Researcher: The target is an HTH arsR-type domain-containing protein from Sphingomonadaceae.

Target sequence: MNALQVMSALAQTSRFEAFRVLVDALPEGMASSDIAAAIDTTPNTMSAHLAILERAGLVSSEKIGRSVIYRAETSTAEGLSEFLAHACQRGRTARKRHPAA

Starting minibinder sequence: MSEEEAERILERARELLERLLERGEVTREQVKDFGLRLAVEIFKEVAAGASLDEAGRRAYRRVLARARRANQ

This is the structural model for those sequences.
């Protein structure tokens, strides 16, 4: 997984939010028009965002009947997310222990 | 932007994420999402010409505000 490609593909607010909406919609996915409505953007803008996300491997599409359904490919971003989360455990602080009860 | 700059962005994001977690601003369940948000926000600022330090400060402020709204 290429961290630069992931960050670049997500480096626009609506595009990041489209990806997040699709993560939350797993495993069913969403049609482009439903994604556009969920984040209050236009169909043309959403098509461009989804193309960028798909090119980066962050979403995939599937034709189901007459609809094209998009789904998040969480494995593409998961390596980066796990890297950030794991390093947080290994950081300078020792206060991670927690929860005492 | 180079791979070396991307690595520096990720290291900065890890430091800031750790700070959010230590201060109780995000939960352990939120760490993956907010870590990714920090990395992307720092990337956006660096791509717009900010230094890594300035990008980190701006990204931290924005992500902290979002975390507080999410956890109200």
């Amino acid at each position: 997984m290429n961290a630069l490609q992931v960050m670049s593909a997500l480096a626009q607010t609506s595009r990041f939010e489209a990806f997040r909406v699709l993560v939350d919609a797993l495993p069913e996915g969403m049609a482009s028009s439903d994604i556009a409505a969920a984040i209050d953007t236009t169909p043309n803008t959403m098509s461009a965002h989804l193309a960028i996300l798909e090119r980066a491997g962050l979403v995939s599409s599937e034709k189901i009947g007459r609809s094209v359904i998009y789904r998040a490919e969480t494995s593409t971003a998961e390596g980066l997310s796990e890297f950030l989360a794991h390093a947080c455990q290994r950081g300078r602080t020792a206060r991670k222990r927690h929860p005492a009860a | 932007m180079s791979e070396e700059e991307a690595e520096r962005i990720l290291e900065r994001a890890r430091e800031l994420l750790e700070r959010l977690l230590e201060r109780g601003e995000v939960t352990r369940e939120q760490v993956k999402d907010f870590g990714l948000r920090l990395a992307v926000e720092i990337f956006k600022e660096v791509a717009a010409g900010a230094s890594l330090d300035e990008a980190g400060r701006r990204a931290y402020r924005r992500v902290l505000a979002r975390a507080r709204r999410a956890n109200q």

Modeller: Every structure and effect described here is a computed prediction, not a measurement.

Researcher: Is the predicted effect of the binder mutation Arg14Phe on affinity positive, negative, or null?

Modeller: Strongly negative. Arg14, in the binder's first helix, lies against the target's Phe83, Leu84 and Ala87, close to the like charge of target Arg90. Phenylalanine removes that possible repulsion, yet no reliable bound arrangement emerges. Perhaps a long, flexible side chain fits this surface better than a rigid ring. The starting design remains the template, the best design so far, on which the next mutation is made.

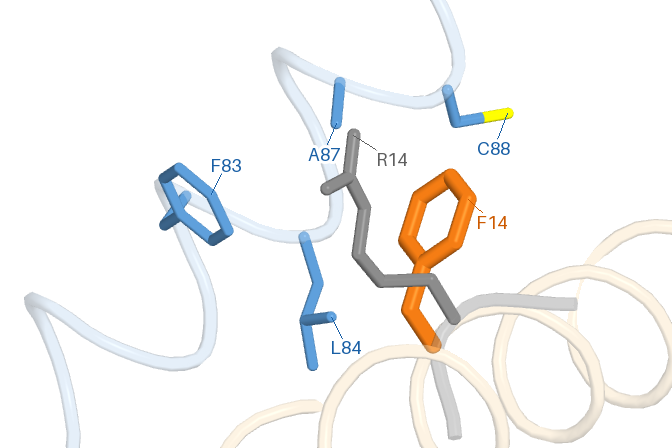
Arg14Phe is shown with the old side chain in gray, the new one in orange, and target Phe83, Leu84, Ala87 and Cys88 in blue. Throughout, dashed lines are the polar contacts of just the one model drawn; the description keeps to bonds found in a majority of the models.

Researcher: Compared with the template, does the Val31Leu version have better predicted binding?

Modeller: Yes, predicted binding improves. This position in the second helix touches target Ala85 before and after, while binder Leu10 loses its contact with target Phe83. No new contact explains the gain, though the longer leucine may fill the space more snugly. Val31Leu goes into the template.

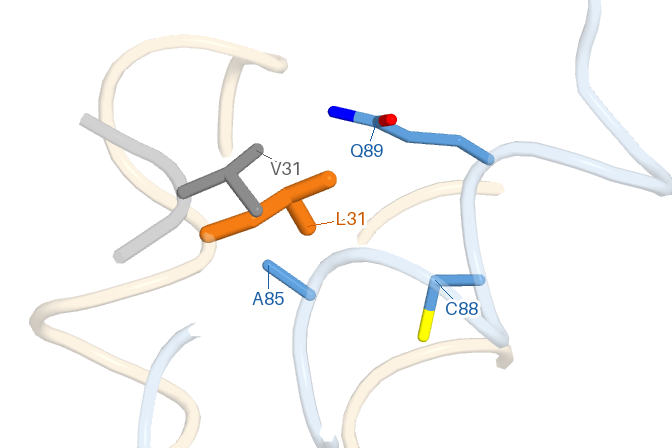
Val31Leu is shown with target Ala85, Cys88 and Gln89.

Researcher: True or false: Leu10Gly is expected to boost the binder's affinity.

Modeller: False; predicted affinity goes down. The binder's Leu10, in the first helix, rests on target Met7 and Leu80. Glycine gives up both and only grazes target Phe83 and Leu84. Binder Ala39 picks up a contact with target Met7, apparently too little to replace the lost hydrophobic packing. Glycine also tends to destabilize helices.

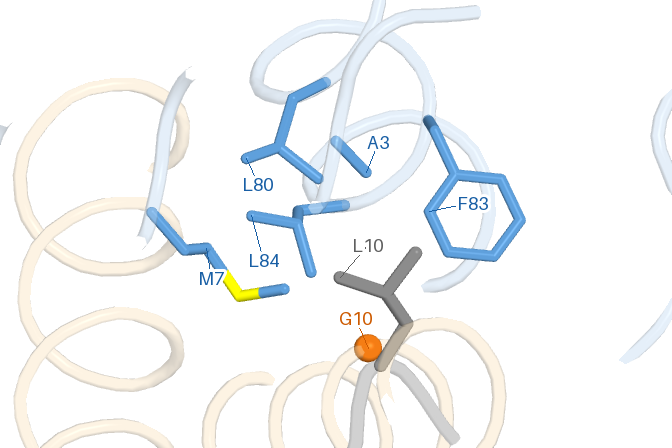
Leu10Gly is shown with target Ala3, Met7, Leu80, Phe83 and Leu84.

Researcher: Does Arg14Asn impair modelled binding?

Modeller: Yes, modelled binding is impaired. Where arginine lies along target Phe83, Leu84 and Ala87, the shorter asparagine hardly reaches them or Cys88. Taken with the phenylalanine result, this suggests that arginine's long, pliable hydrocarbon stem is useful for packing.

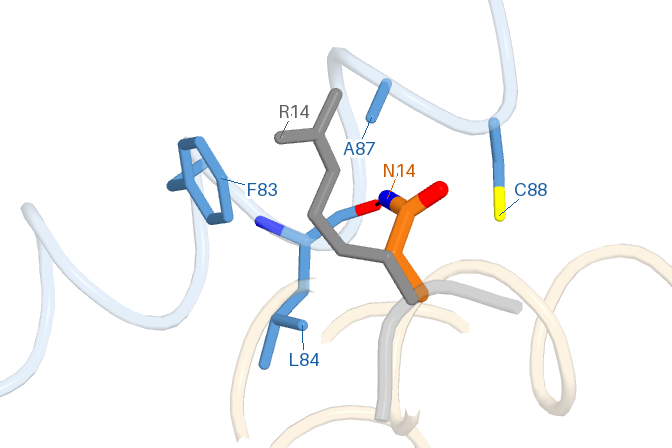
Arg14Asn is shown with target Phe83, Leu84, Ala87 and Cys88.

Researcher: Is the computed effect of Ala39Arg positive, negative, or null?

Modeller: Negative, by a wide margin. Ala39, in the binder's second helix, only brushes target Met7 and Leu84. With arginine there, the binder cannot be placed on the target with confidence. A light contact need not mean spare room, and a large side chain may crowd the interface.

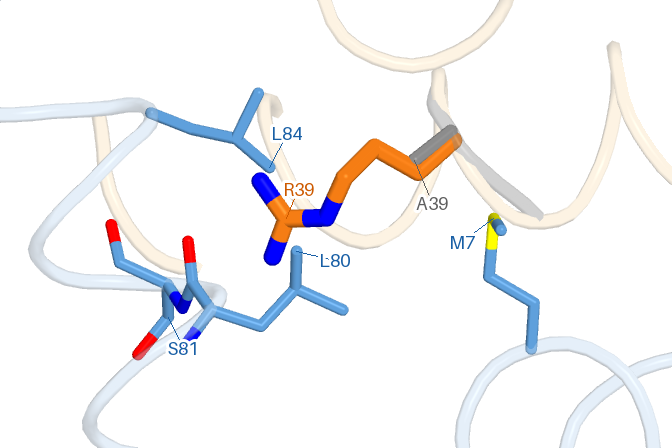
Ala39Arg, laid onto the earlier design's pose, is shown with target Met7, Leu80, Ser81 and Leu84.

Researcher: Does Phe43Leu improve predicted binding over the template?

Modeller: No, predicted binding declines sharply. Phe43 reaches from the second helix across target Leu4, Met7, Ser8 and Ala11. The leucine version yields no dependable complex. Since leucine is also hydrophobic, the likely loss is the broad, flat ring that covers this face of the target helix.

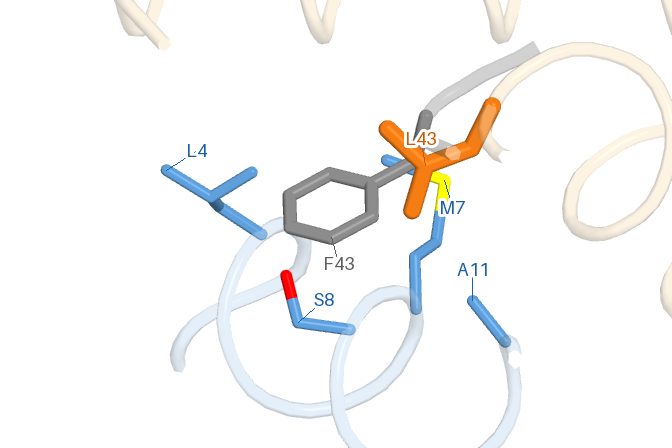
Phe43Leu is shown with target Leu4, Met7, Ser8 and Ala11.

Researcher: True or false: Met1Leu raises predicted affinity.

Modeller: False; predicted affinity falls. Either residue, in the loop at the binder's start, touches target Leu4, and binder Leu10 even regains target Phe83. The contacts do not explain this decline.

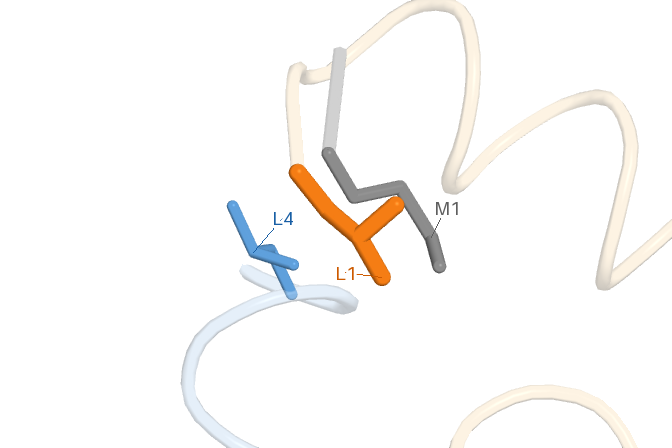
Met1Leu is shown with target Leu4.

Researcher: Is Ala39Tyr expected to impair binding?

Modeller: Yes, predicted binding is severely impaired. Alanine sits lightly by target Met7 and Leu84, whereas tyrosine leaves the binder's placement uncertain. A charged and an aromatic replacement both fare badly here, which points to size as the shared problem.

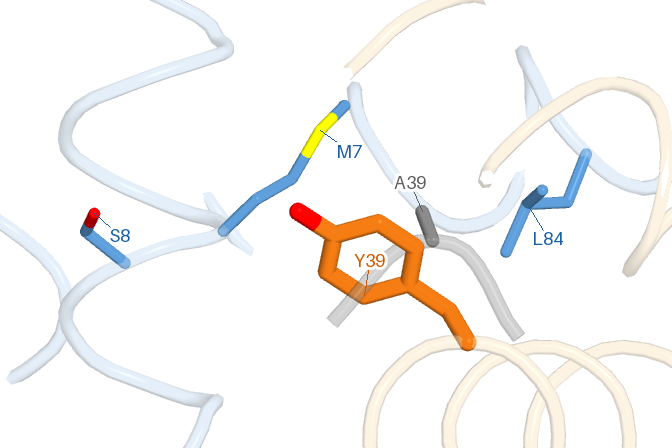
Ala39Tyr is shown with target Met7, Ser8 and Leu84.

Researcher: Is the effect of Phe43Tyr on modelled affinity positive, negative, or null?

Modeller: About null. Tyrosine covers the same target residues, Leu4, Met7, Ser8 and Ala11. This supports the idea that the ring matters, while the added hydroxyl brings no evident benefit. The template keeps Phe43.

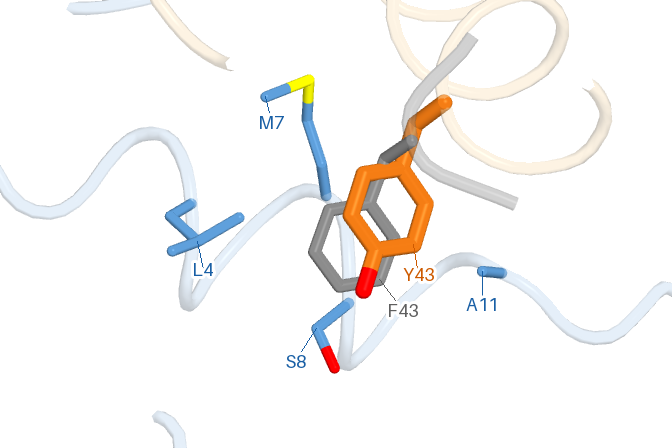
Phe43Tyr is shown with target Leu4, Met7, Ser8 and Ala11.

Researcher: Against the template, is the Leu21Phe version predicted to bind better?

Modeller: Yes, predicted binding improves. Both side chains reach from the first helix to target Cys88, but other contacts shift. Binder Leu10, Leu17 and Asp33 gain packing against target Phe83, Ala85 and Arg20, respectively. Binder Arg14 loses target Ala87, and binder Lys32 loses its salt bridge to target Glu82. The larger ring may cover the cysteine better and subtly reseat the binder. The template now carries Val31Leu/Leu21Phe.

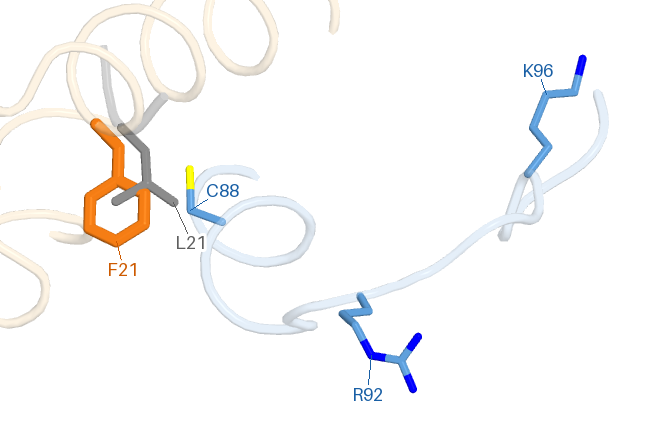
Leu21Phe is shown with target Cys88, Arg92 and Lys96.

Researcher: True or false: Ala13Ile boosts computed affinity.

Modeller: False; computed affinity drops steeply. Ala13, in the first helix, has only a glancing contact with target Leu84, and the isoleucine version has no trustworthy bound structure. As at position 39, there may be room only for something small. Isoleucine's branching near the backbone also suits a helix less well.

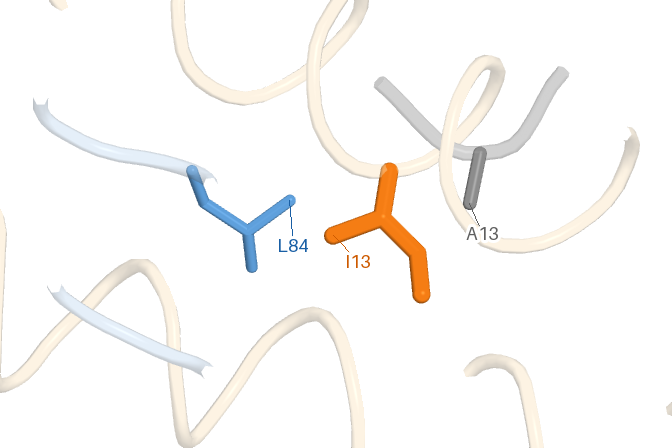
Ala13Ile is shown with target Leu84.

Researcher: Does Leu17Ile impair predicted binding?

Modeller: Yes, predicted binding weakens. In the template, Leu17 of the first helix sits against target Ala85. Isoleucine loses that contact and merely skims target Leu84 and Cys88. The two side chains are the same size and similarly hydrophobic, so shape probably decides this step.

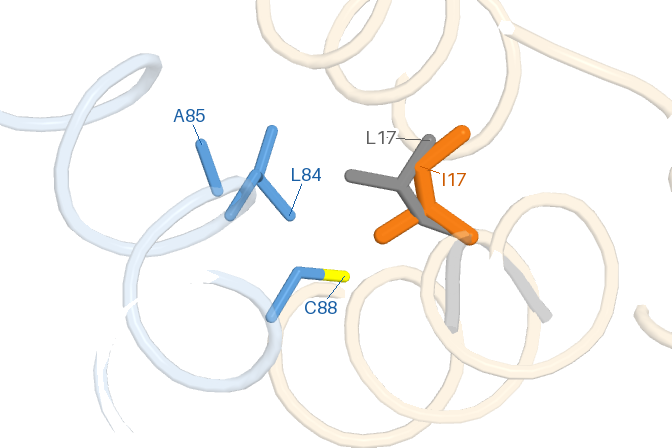
Leu17Ile is shown with target Leu84, Ala85 and Cys88.

Researcher: Is the expected effect of Val40Tyr on affinity positive, negative, or null?

Modeller: Negative, and large. Val40, in the second helix, nestles among the target's Leu10, Ala11 and Phe16. With tyrosine, the prediction settles on no convincing complex. This nonpolar patch seems to accommodate a compact side chain but not a long ring with a polar tip.

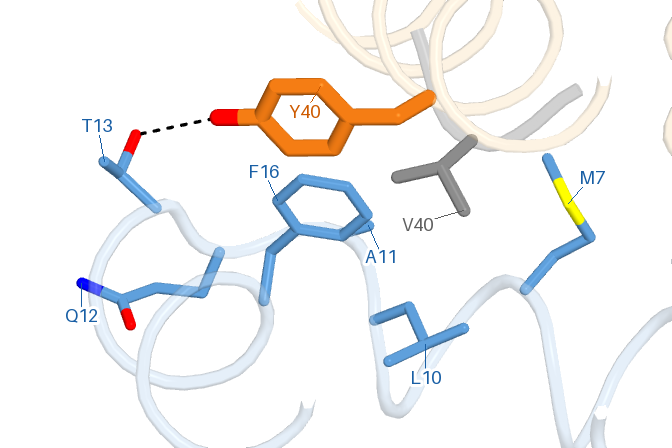
Val40Tyr is shown with target Met7, Leu10, Ala11, Gln12, Thr13 and Phe16.

Researcher: Does the Leu31Glu version improve on the template's modelled binding?

Modeller: No, modelled binding declines greatly. Leu31 now touches target Cys88, and glutamate does too, although binder Glu18 loses its own contact with that cysteine. A plausible cause is the cost of pressing a charge against a largely nonpolar spot, where valine and leucine both do better.

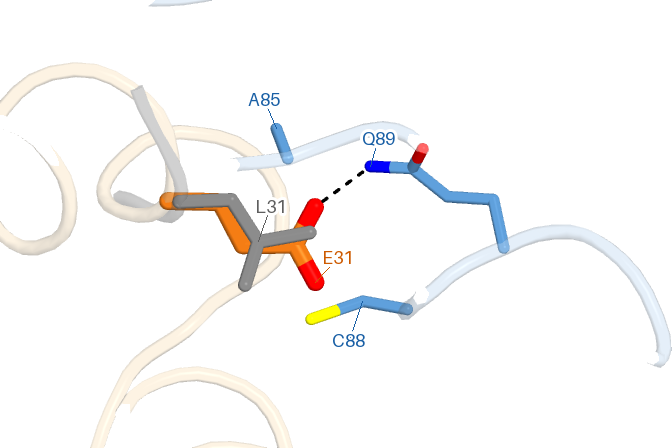
Leu31Glu is shown with target Ala85, Cys88 and Gln89.

Researcher: True or false: Lys32Leu increases predicted affinity.

Modeller: True, predicted affinity goes up. In the template, Lys32 of the second helix touches target Ser81 and forms a salt bridge with target Glu78. Leucine gives up the bridge, keeps Ser81 and adds target Leu80. Elsewhere, binder Glu3 comes to rest on target Ala3 and hydrogen bonds to the backbone of target Ala3 and Leu4. Binder Leu10 loses target Leu80, and binder Arg66 loses its salt bridge to target Glu17. Nonpolar packing may be worth more here than a charge pair, though the distant changes could contribute. Lys32Leu joins the template.

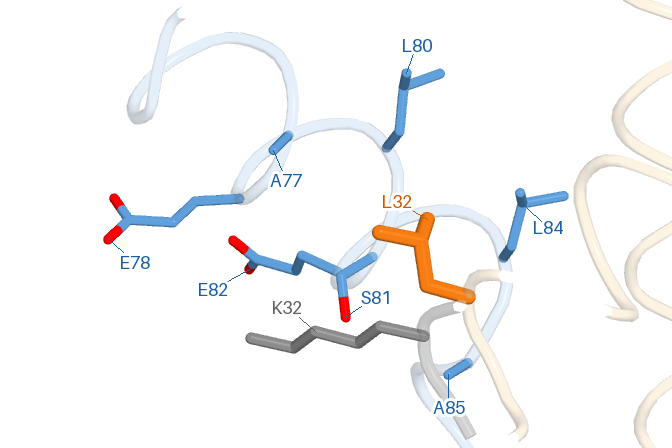
Lys32Leu is shown with target residues including Glu78, Leu80, Ser81 and Glu82.

Researcher: Does Leu17Gln impair computed binding?

Modeller: Yes, computed binding suffers badly. Leu17 now lies against target Leu84 and Ala85, while glutamine keeps only a faint touch on Leu84. Binder Arg14 and Phe21 also lose their packing against target Phe83 and Cys88, respectively, and binder Arg28 loses its hydrogen bond to that cysteine's backbone. A polar amide seems to loosen the whole patch. Given the isoleucine step, this position appears to need both leucine's shape and its hydrophobicity.

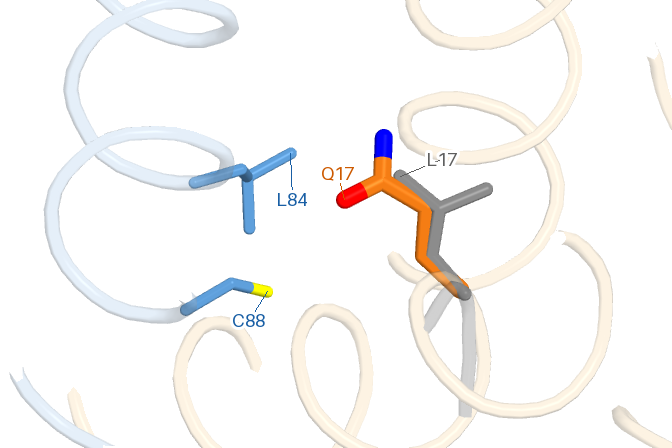
Leu17Gln, with the old binder laid onto the new pose, is shown with target Leu84 and Cys88.

Researcher: Which design is best overall?

Modeller: The one carrying Leu21Phe/Val31Leu/Lys32Leu. It is predicted to bind far better than the start, and its interface is modelled with confidence.

Final sequence: MSEEEAERILERARELLERLFERGEVTREQLLDFGLRLAVEIFKEVAAGASLDEAGRRAYRRVLARARRANQ

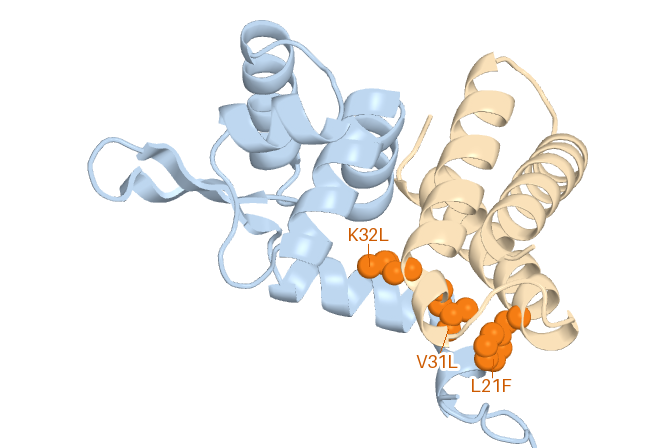
The final complex is shown with the target in pale blue, the binder in pale orange, and the Leu21Phe/Val31Leu/Lys32Leu side chains as orange spheres.

Researcher: What does this target want from a binder?

Modeller: The predictions favor closely fitted nonpolar side chains, presented by the binder's first two helices. Along the target helix from Leu80 to Cys88, they favor leucine at binder positions 17, 31 and 32, phenylalanine at 21, and the long, flexible arginine at 14. Toward the target's N-terminal end, they favor an aromatic ring at binder position 43, either phenylalanine or tyrosine, and a compact valine at 40. Binder Leu10 links the two regions, and methionine does better than leucine at position 1.

Binder Leu36 also packs broadly, and binder Asp33 and Arg37 form salt bridges with target Arg20 and Glu17, respectively, though no step tests their importance.

The predictions argue against enlarging the binder's Ala13, Ala39 or Val40, removing the side chain at 10 or the ring at 43, and putting a short or rigid residue at 14. They also disfavor a negative charge at 31, and a polar group or branching near the backbone at 17. Added hydrophobicity appears to help only where the shape fits.